Side-chain swaps in a minibinder against archaeal GrpE

The target was the protein GrpE, from Archaea.

Target sequence: MADELSEKSVEGTEEDGESAPAEGTTEGVPVDEVAKLRQELEDVKRIADERLEQLLRCRAELDNVIKRNSREREELARFASEAIIKKLLVFLDSLEQAAKHDEGAKALYDQLLDIMRSEGLEPIDAVGKKFDPFVHEAMMQVESQEAEDGIVVQEFQKGYTLHSRVIRTSKVAVAKHG

Starting binder sequence: SSSESKSSLLHIVFSFFDFLDELQDEVTRRERDADDDDDDDDVYDEYEKLINLLQRIRIVLVRYIIKIISSS

Here is the predicted structure of the unmutated complex.
């Protein structure tokens, strides 16, 4: 009793099911229609390539915007911090003057300066140094027989750096050899 | 002259408290604006550091005032 199901399975083996187009020639499709399909394919490929290029350009532009925004945010934070610290310098100036004749003020000034130095603030050394326009501002020249030309002989206002950036120059008097 | 110097210095220190209060308000306002706008962690962190700095300064000033009052 040969399996009748095998003959039903054999129905799937008929070779008369192939169509002329399956042979991969243009004989079953008019030359005009093949040309139209090729043109449509080229148009779609061109559009896809244009869309990909637009996407890549958009991604590059977005990446540039993100990077610039990150830099601008960092600059804003440093500017804000610097502005607040500059306001505190007025307080340090007042306390430094009091410290010249009051031991309690001196102790307070030293404590506050230590706190500010832990945040990256450093006083600029001026007296006895050669004048440097990057860190000093000359307010006047003073005749001196002992100091060489261009040496800072007096400091009127102490300058400071914050994280090695000059946030206020020292205001000084510079020697002029007489 | 040291008692007059202490009185004058104490006045200076009290004036600094008013100034510190103004700075604290400014930093707090800027911190709120930074938190509202762009979620910029770097800017927010910088304002937190400033708040900490102002608080440490305030503590030192309070200790100094107490010392002056206790010794006079």
């Amino acid at each position: 009793m040969a399996d009748e199901l095998s003959e039903k399975s054999v129905e799937g083996t008929e070779e008369d099911g192939e169509s002329a187009p399956a042979e991969g020639t243009t004989e079953g499709v008019p030359v005009d229609e093949v040309a139209k399909l090729r043109q449509e394919l080229e148009d779609v490929k061109r559009i896809a390539d244009e869309r990909l290029e637009q996407l890549l350009r958009c991604r590059a532009e977005l990446d540039n915007v993100i990077k610039r925004n990150s830099r601008e945010r960092e600059e804003l934070a440093r500017f804000a911090s610097e502005a607040i610290i500059k306001k505190l310098l007025v307080f340090l100036d007042s306390l430094e003057q009091a410290a010249k004749h009051d031991e309690g003020a001196k102790a307070l000034y030293d404590q506050l300066l230590d706190i500010m130095r832990s945040e990256g603030l450093e006083p600029i050394d001026a007296v006895g140094k050669k004048f440097d326009p990057f860190v000093h501002e000359a307010m006047m020249q003073v005749e001196s027989q002992e100091a060489e030309d261009g040496i800072v002989v007096q400091e009127f206002q102490k300058g400071y750096t914050l994280h090695s950036r000059v946030i206020r120059t020292s205001k000084v008097a510079v020697a002029k050899h007489g | 002259s040291s008692s007059e110097s202490k009185s004058s210095l104490l006045h200076i220190v009290f004036s600094f408290f008013d100034f510190l209060d103004e700075l604290q308000d400014e930093v707090t306002r800027r911190e709120r604006d930074a938190d509202d706008d762009d979620d910029d962690d770097d800017v927010y962190d910088e304002y937190e550091k400033l708040i900490n700095l102002l608080q440490r300064i305030r503590i030192v000033l309070v200790r100094y005032i107490i010392k002056i009052i206790s010794s006079s």

All structures and binding outcomes described here came from computation, and none was measured.

Swapping E to D at position 26 and L to Y at position 54 in the starting binder shifted predicted binding very unfavorably. Binder E26 had rested on target I84 and formed a salt bridge with K87, while binder L54 lay against target L88. The mutant could not be placed reliably. A shorter acid may have fallen short of the lysine, or the tyrosine may have crowded the interface. The starting design remained the running best.

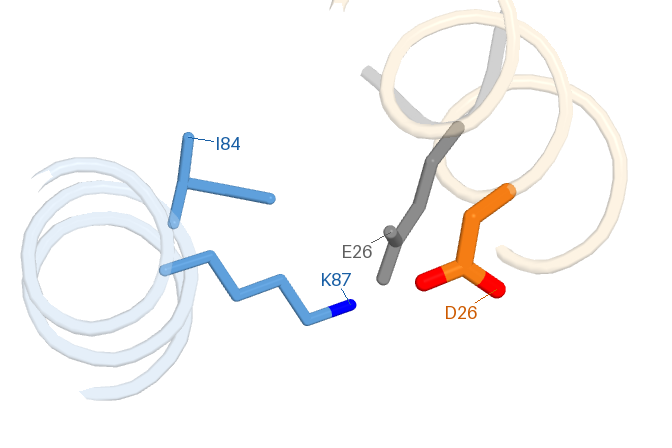
E to D at position 26 near target I84 and K87, overlaid on the earlier pose, with the old side chain gray, the new one orange and target residues blue. The close-ups each come from a single predicted structure, whose polar contacts are dashed; the text follows the consensus of the predictions, so the two can differ.

If D to S at position 40 and E to I at position 46 were made, binding was expected to be better. In the binder's second helix, I46 gave up the glutamate's hydrogen bond to target S81, kept A77 and added R78. A branched hydrocarbon plausibly suited the alanine and the arginine's nonpolar stem. In the binder's loop, position 40 lost its salt bridge to target R73, but binder D37 now met that arginine. Both swaps were carried into the new running best.

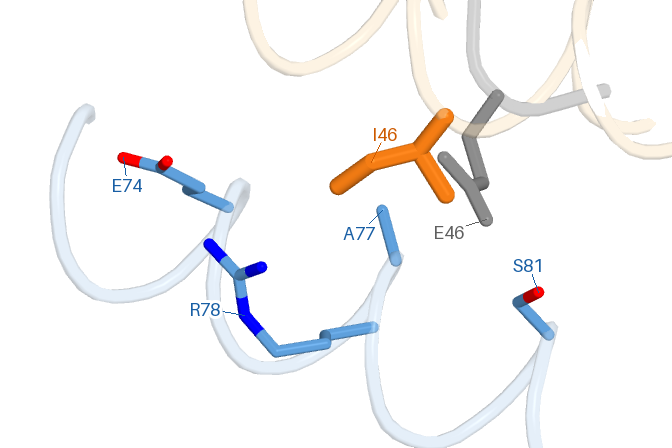
E to I at position 46, with target E74, A77, R78 and S81.

With L to Q at position 9, L to F at position 23 and R to T at position 30 in place, modelled binding was far weaker than for the running best. All three sat in the binder's first helix, where L9 had touched target A105, L23 had covered I84 and L88, and R30 had leaned on A80. No dependable pose emerged, so the cost could not be divided among the added polarity, the larger ring and the shortened reach. The swaps were dropped.

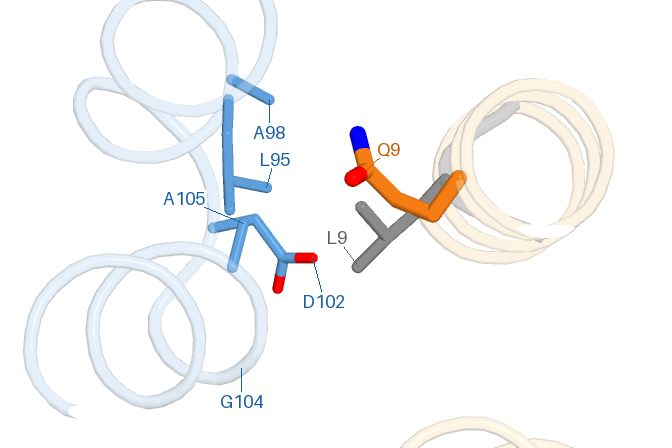
L to Q at position 9, with target L95, A98, D102, G104 and A105.

Placing I to E at position 12 and E to P at position 26 in the running best shifted predicted binding unfavorably. Binder E12 lay against target F91 and S94, where the isoleucine had only grazed F91, and binder P26 lost the hold on target I84 and K87. The binder moved, parting its L23 from target L88 and its D37 from R73. A charge beside an aromatic ring and a proline within a helix were both plausible liabilities. Neither was kept.

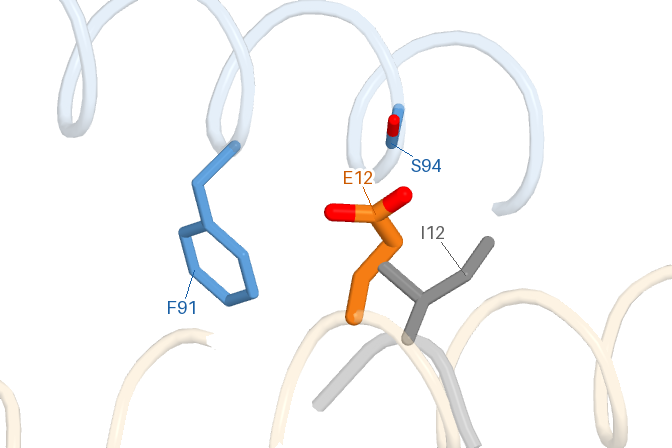
I to E at position 12 near target F91 and S94, with the old binder overlaid on the new pose.

If E to K at position 26 and L to Y at position 61 were made, binding was expected to be much poorer. The lysine put a positive charge where the binder had paired with target K87, and the tyrosine put a bulky, polar-tipped ring where binder L61 had met target L108. Repulsion or crowding could have been responsible, but the model gave no trustworthy pose to tell them apart. The running best stood.

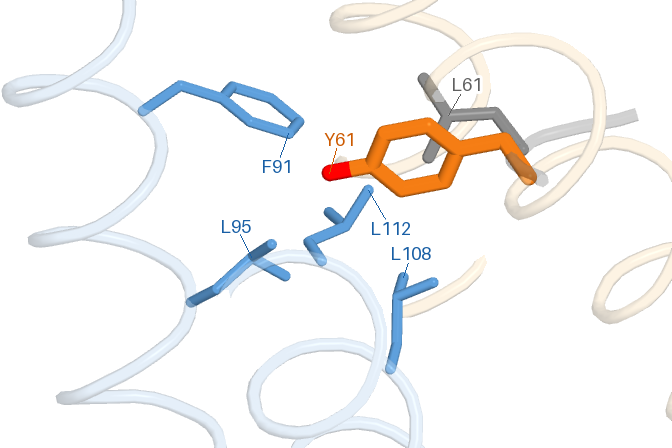
L to Y at position 61, with target F91, L95, L108 and L112.

With D to A at position 42 and Y to F at position 64 in place, computed binding was stronger than for the running best. Binder D42 had sat close to the like charge of target E74, and alanine kept the contact without the charge. Binder F64 covered target G104 and L108 as the tyrosine had, minus the hydroxyl. Relief of repulsion and a more nonpolar ring could each have helped. This mutant became the running best.

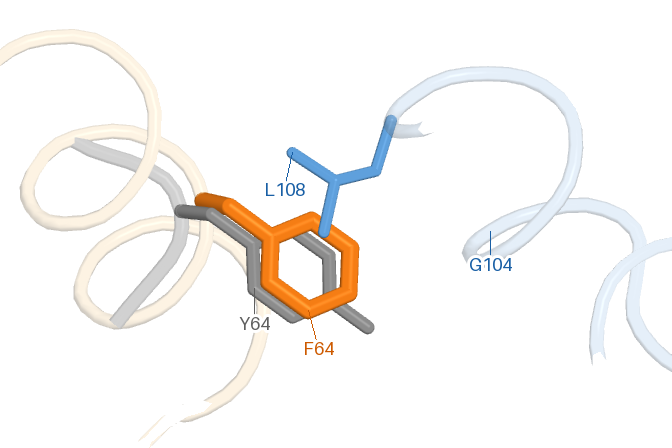
Y to F at position 64, with target G104 and L108.

Introducing F to W at position 19 and L to W at position 23 shifted predicted binding sharply for the worse. Binder W19 kept target K87 and added I84, but binder W23 retained only I84, losing K87 and L88. The pose changed, and binder E26 and V27 came away from target I84. Two large rings a helical turn apart were probably more than this surface could accommodate. Both were discarded.

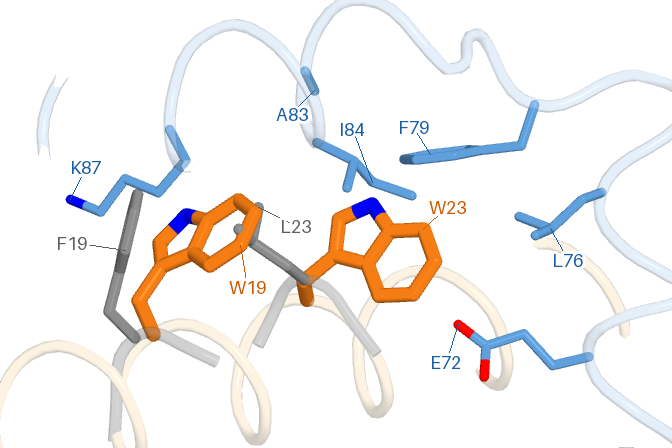
F to W at position 19 and L to W at position 23 near target I84 and K87, with the old binder overlaid on the new pose.

If L to W at position 9 and I to Y at position 46 were made, binding was expected to be poorer. Binder L9 had touched only target A105, whereas W9 also spread over L95, A98, D102, G104 and L108 and hydrogen-bonded to D102. Binder Y46 met target A77 and R78, just as isoleucine had. The contacts did not explain the decline, and the running best was unchanged.

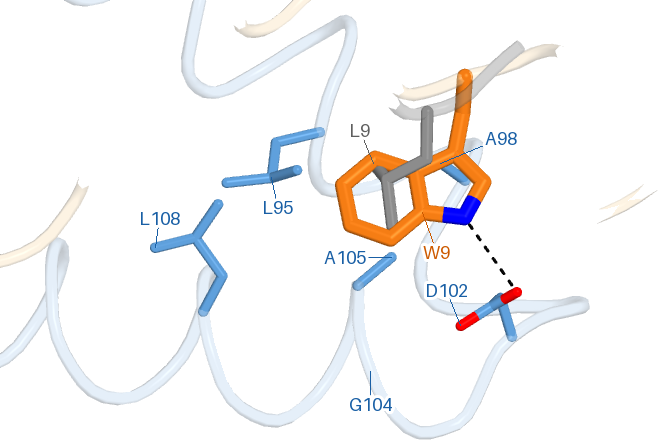
L to W at position 9, with target L95, A98, D102, G104, A105 and L108.

With L to M at position 9 and F to W at position 16 in place, modelled binding was weaker than for the running best. Binder M9 still touched target A105. Binder W16 kept target F91 and gained L95 and a hydrogen bond to S94, but left L88, while binder I12 lost target F91. The new polar bond may not have repaid the altered nonpolar fit. The mutant was set aside.

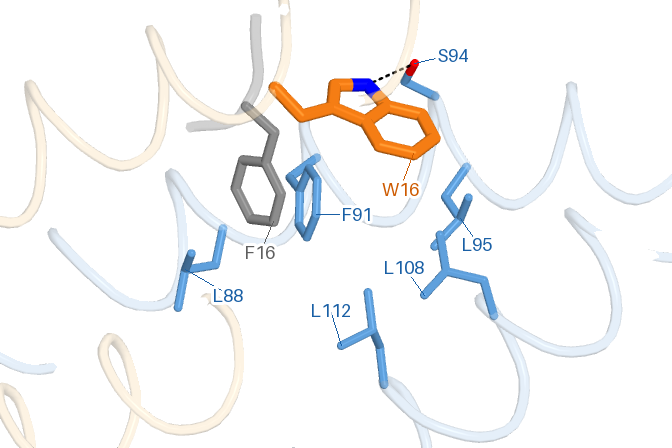
F to W at position 16, with target L88, F91, S94, L95, L108 and L112.

Swapping A to L at position 42, I to L at position 57 and F to Y at position 64 left predicted binding about where it was. Binder L42 stayed on target E74, binder L57 extended from target L112 to I115 and M116, and binder Y64 kept target L108 but lost G104. Binder E26 also lost its salt bridge to target K87. Gains and losses may have cancelled, and none of the swaps was adopted.

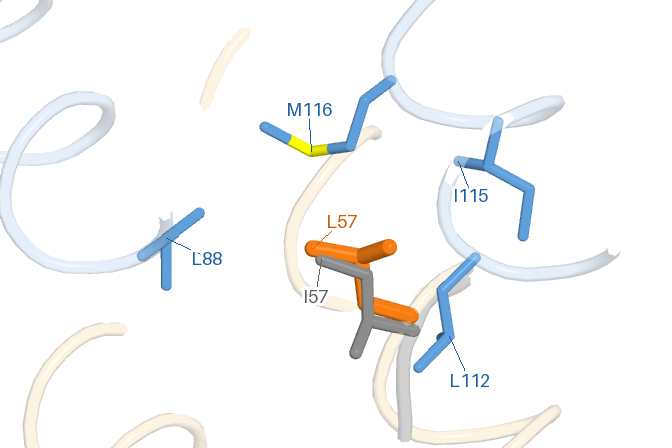
I to L at position 57, with target L88, L112, I115 and M116.

If D to W at position 37 and V to W at position 60 were made, binding was expected to be poorer. Binder W37 still lay on target R73 but could not replace the aspartate's salt bridge. Binder W60 added target L108 and a hydrogen bond to Q111, yet its neighbors suffered: binder R56, L61 and F64 lost target I115, L108 and G104, respectively. The ring may have propped the helix away. The running best was retained.

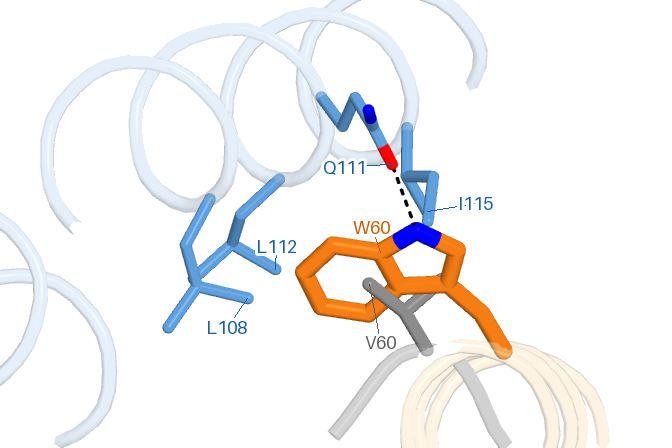
V to W at position 60, with target L108, Q111, L112 and I115.

With F to E at position 19, L to M at position 53 and I to M at position 57 in place, computed binding was stronger than for the running best. Binder M57 reached target L88, I115 and M116 as well as L112, suggesting that a long, flexible side chain suited this hydrophobic patch. Binder M53 kept target M116 and E119, and position 19 moved from target K87 to F91. Binder I12 and F16 both gained target L95, although the salt bridge from binder E26 disappeared. No swap could be credited alone, and all three entered the running best.

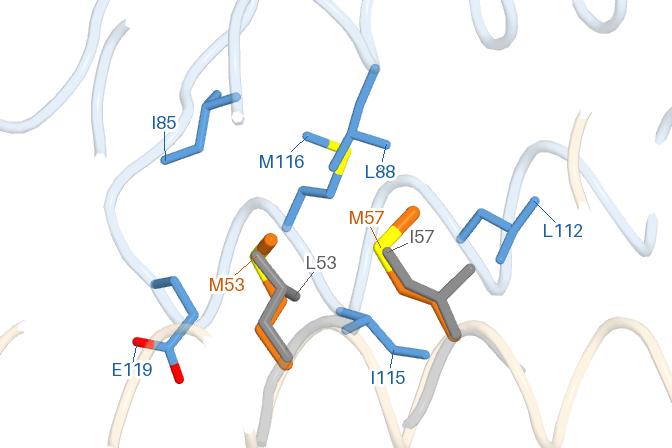
L to M at position 53 and I to M at position 57, with target I85, L88, L112, I115, M116 and E119.

Placing S to R at position 5, D to G at position 38 and V to A at position 43 in the running best left predicted binding essentially unchanged. Binder R5 only brushed target H101, and loop position 38 had no lasting contact before or after. Binder A43 touched target R73 instead of the valine's E74 and A77. These edge positions seemed tolerant, but the swaps were not carried forward.

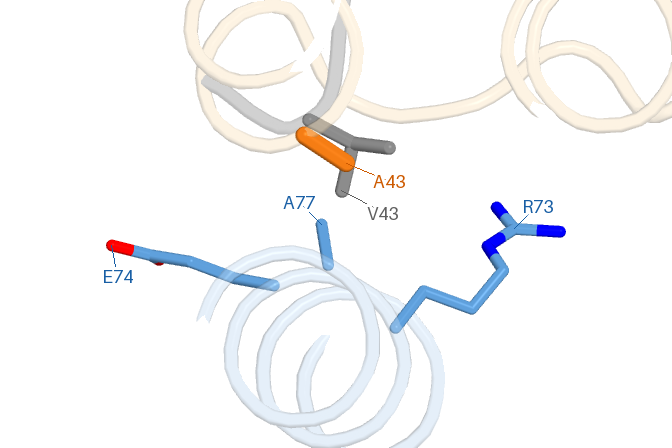
V to A at position 43, with target R73, E74 and A77.

If E to L at position 19 and F to K at position 64 were made, binding was expected to be poorer. Binder L19 only skimmed target K87, L88 and F91. Binder K64 stayed against target G104 and L108 and hydrogen-bonded to the G104 backbone, while binder I12 and F16 lost target L95. A charged chain may have covered this nonpolar spot less well than a ring. Both swaps were dropped.

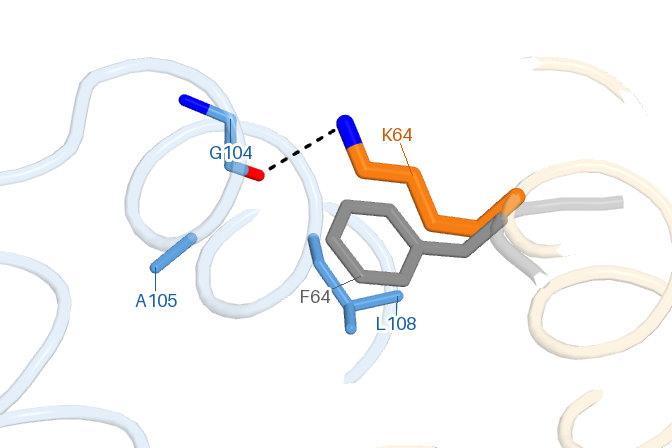
F to K at position 64, with target G104, A105 and L108.

With I to F at position 12, L to F at position 23 and R to Y at position 30 in place, modelled binding was far weaker than for the running best. Binder F12 traded target S94 and L95 for F91, binder F23 lost target L88 and scarcely reached I84, and binder Y30 left target A80. Binder F16 was also stripped of target F91, L95 and L112. The added rings probably kept the first helix from seating closely. None was kept.

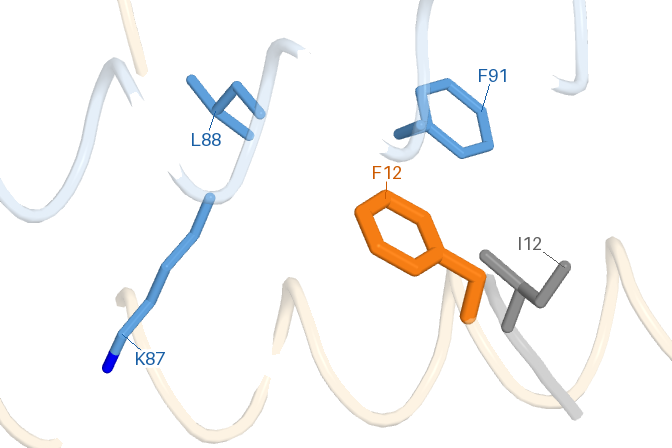
I to F at position 12 near target K87, L88 and F91, with the old binder overlaid on the new pose.

Introducing F to N at position 16 and F to W at position 64 shifted predicted binding very unfavorably. Binder F16 had nestled among target L88, F91, L95 and L112, whereas the small, polar asparagine touched only K87. The binder moved, and its W64 landed on target F91, away from G104 and L108. Loss of a hydrophobic anchor was a likely cause, though the tryptophan may have contributed. The running best stood.

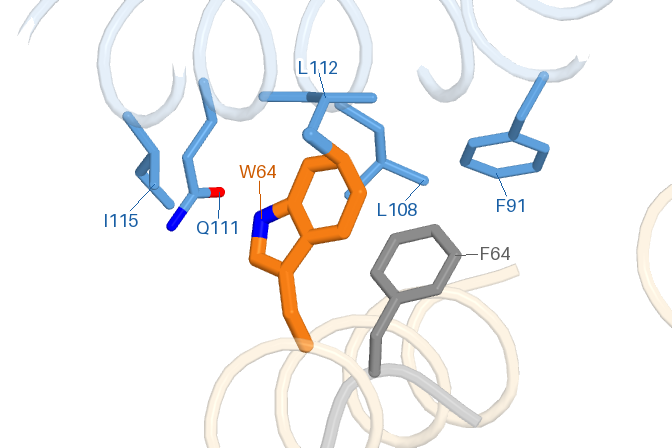
F to W at position 64 near target F91, L108, Q111, L112 and I115, with the old binder overlaid on the new pose.

If D to N at position 39, M to G at position 57 and V to I at position 60 were made, binding was expected to be much poorer. Binder D39 had formed a salt bridge with target R73, and binder V60 had rested on target Q111 and L112. The mutant had no reliable pose. Glycine was the most plausible cause, since it removed the side chain spanning target L88, L112, I115 and M116 and tends to loosen helices. The swaps were discarded.

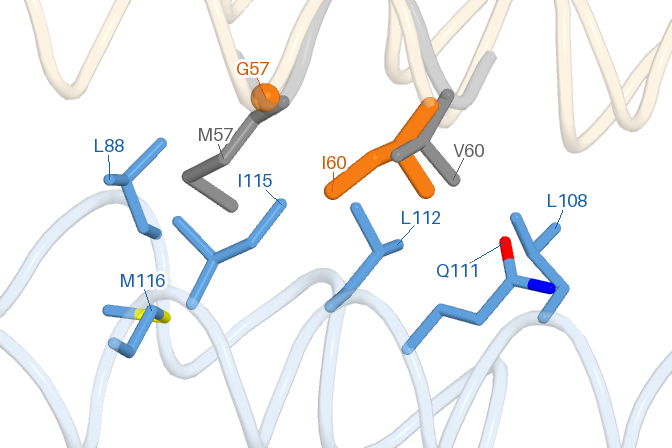
M to G at position 57 and V to I at position 60 near target L88, Q111, L112, I115 and M116, overlaid on the earlier pose.

With E to L at position 19, D to E at position 39 and K to R at position 49 in place, computed binding was about the same as for the running best. Binder L19 again made only glancing contact. Binder E39 lost the salt bridge to target R73, while binder R49 formed one with target E119, perhaps in compensation. Leucine at 19 being tolerated here hinted that K64 had caused the earlier decline. The running best was left as it was.

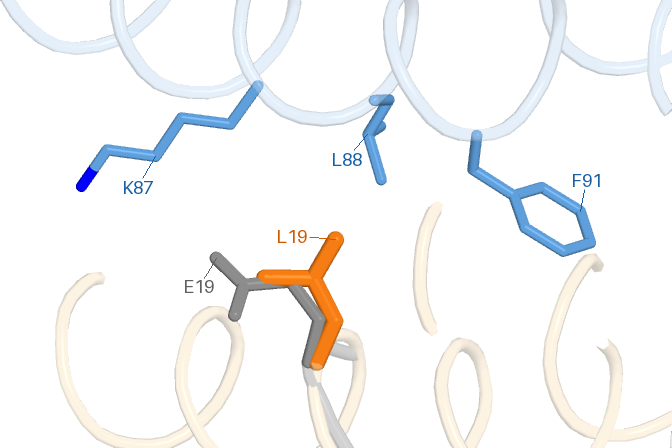
E to L at position 19, with target K87, L88 and F91.

The best design overall combined D to S at position 40, E to I at 46, D to A at 42, Y to F at 64, F to E at 19, L to M at 53 and I to M at 57. It was predicted to bind far better than the start, with a confidently modelled interface.

Final binder sequence: SSSESKSSLLHIVFSFFDELDELQDEVTRRERDADDDDDSDAVYDIYEKLINMLQRMRIVLVRFIIKIISSS

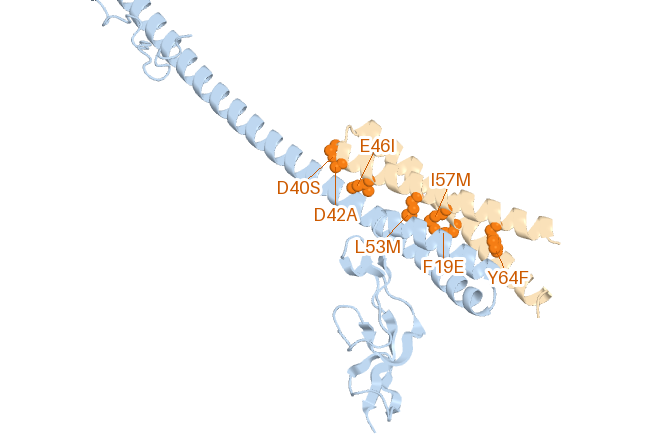
The whole final complex, with the target pale blue, the binder pale orange and side chains that differ from the start as orange spheres.

The predictions favored two binder helices laying well-fitted nonpolar side chains over target I84, L88, F91, L95, L108, L112, I115 and M116. At the center, they favored phenylalanine at binder position 16, leucine at 23 and methionine at 57, supported by I12, L50, M53, V60, L61 and F64. Near target E74, A77 and R78, they favored small or branched nonpolar residues over acids at binder positions 42 and 46. Complementary charges sat at the edges, with binder D37 and D39 on target R73 and binder R56 on target E119. Binder positions 5, 38 and 43 appeared forgiving, and the salt bridge from position 26 proved dispensable in the models, although every mutant that replaced E26 fared worse.

Because swaps always came in groups, the cautions were inferences. The predictions disfavored aromatic rings at binder position 23, a small polar residue at 16, glycine at 57 and lysine at 64. Every mutant carrying a new tryptophan also fared worse, even when the ring added contacts or a hydrogen bond, so the models appeared to favor close fit over bulk.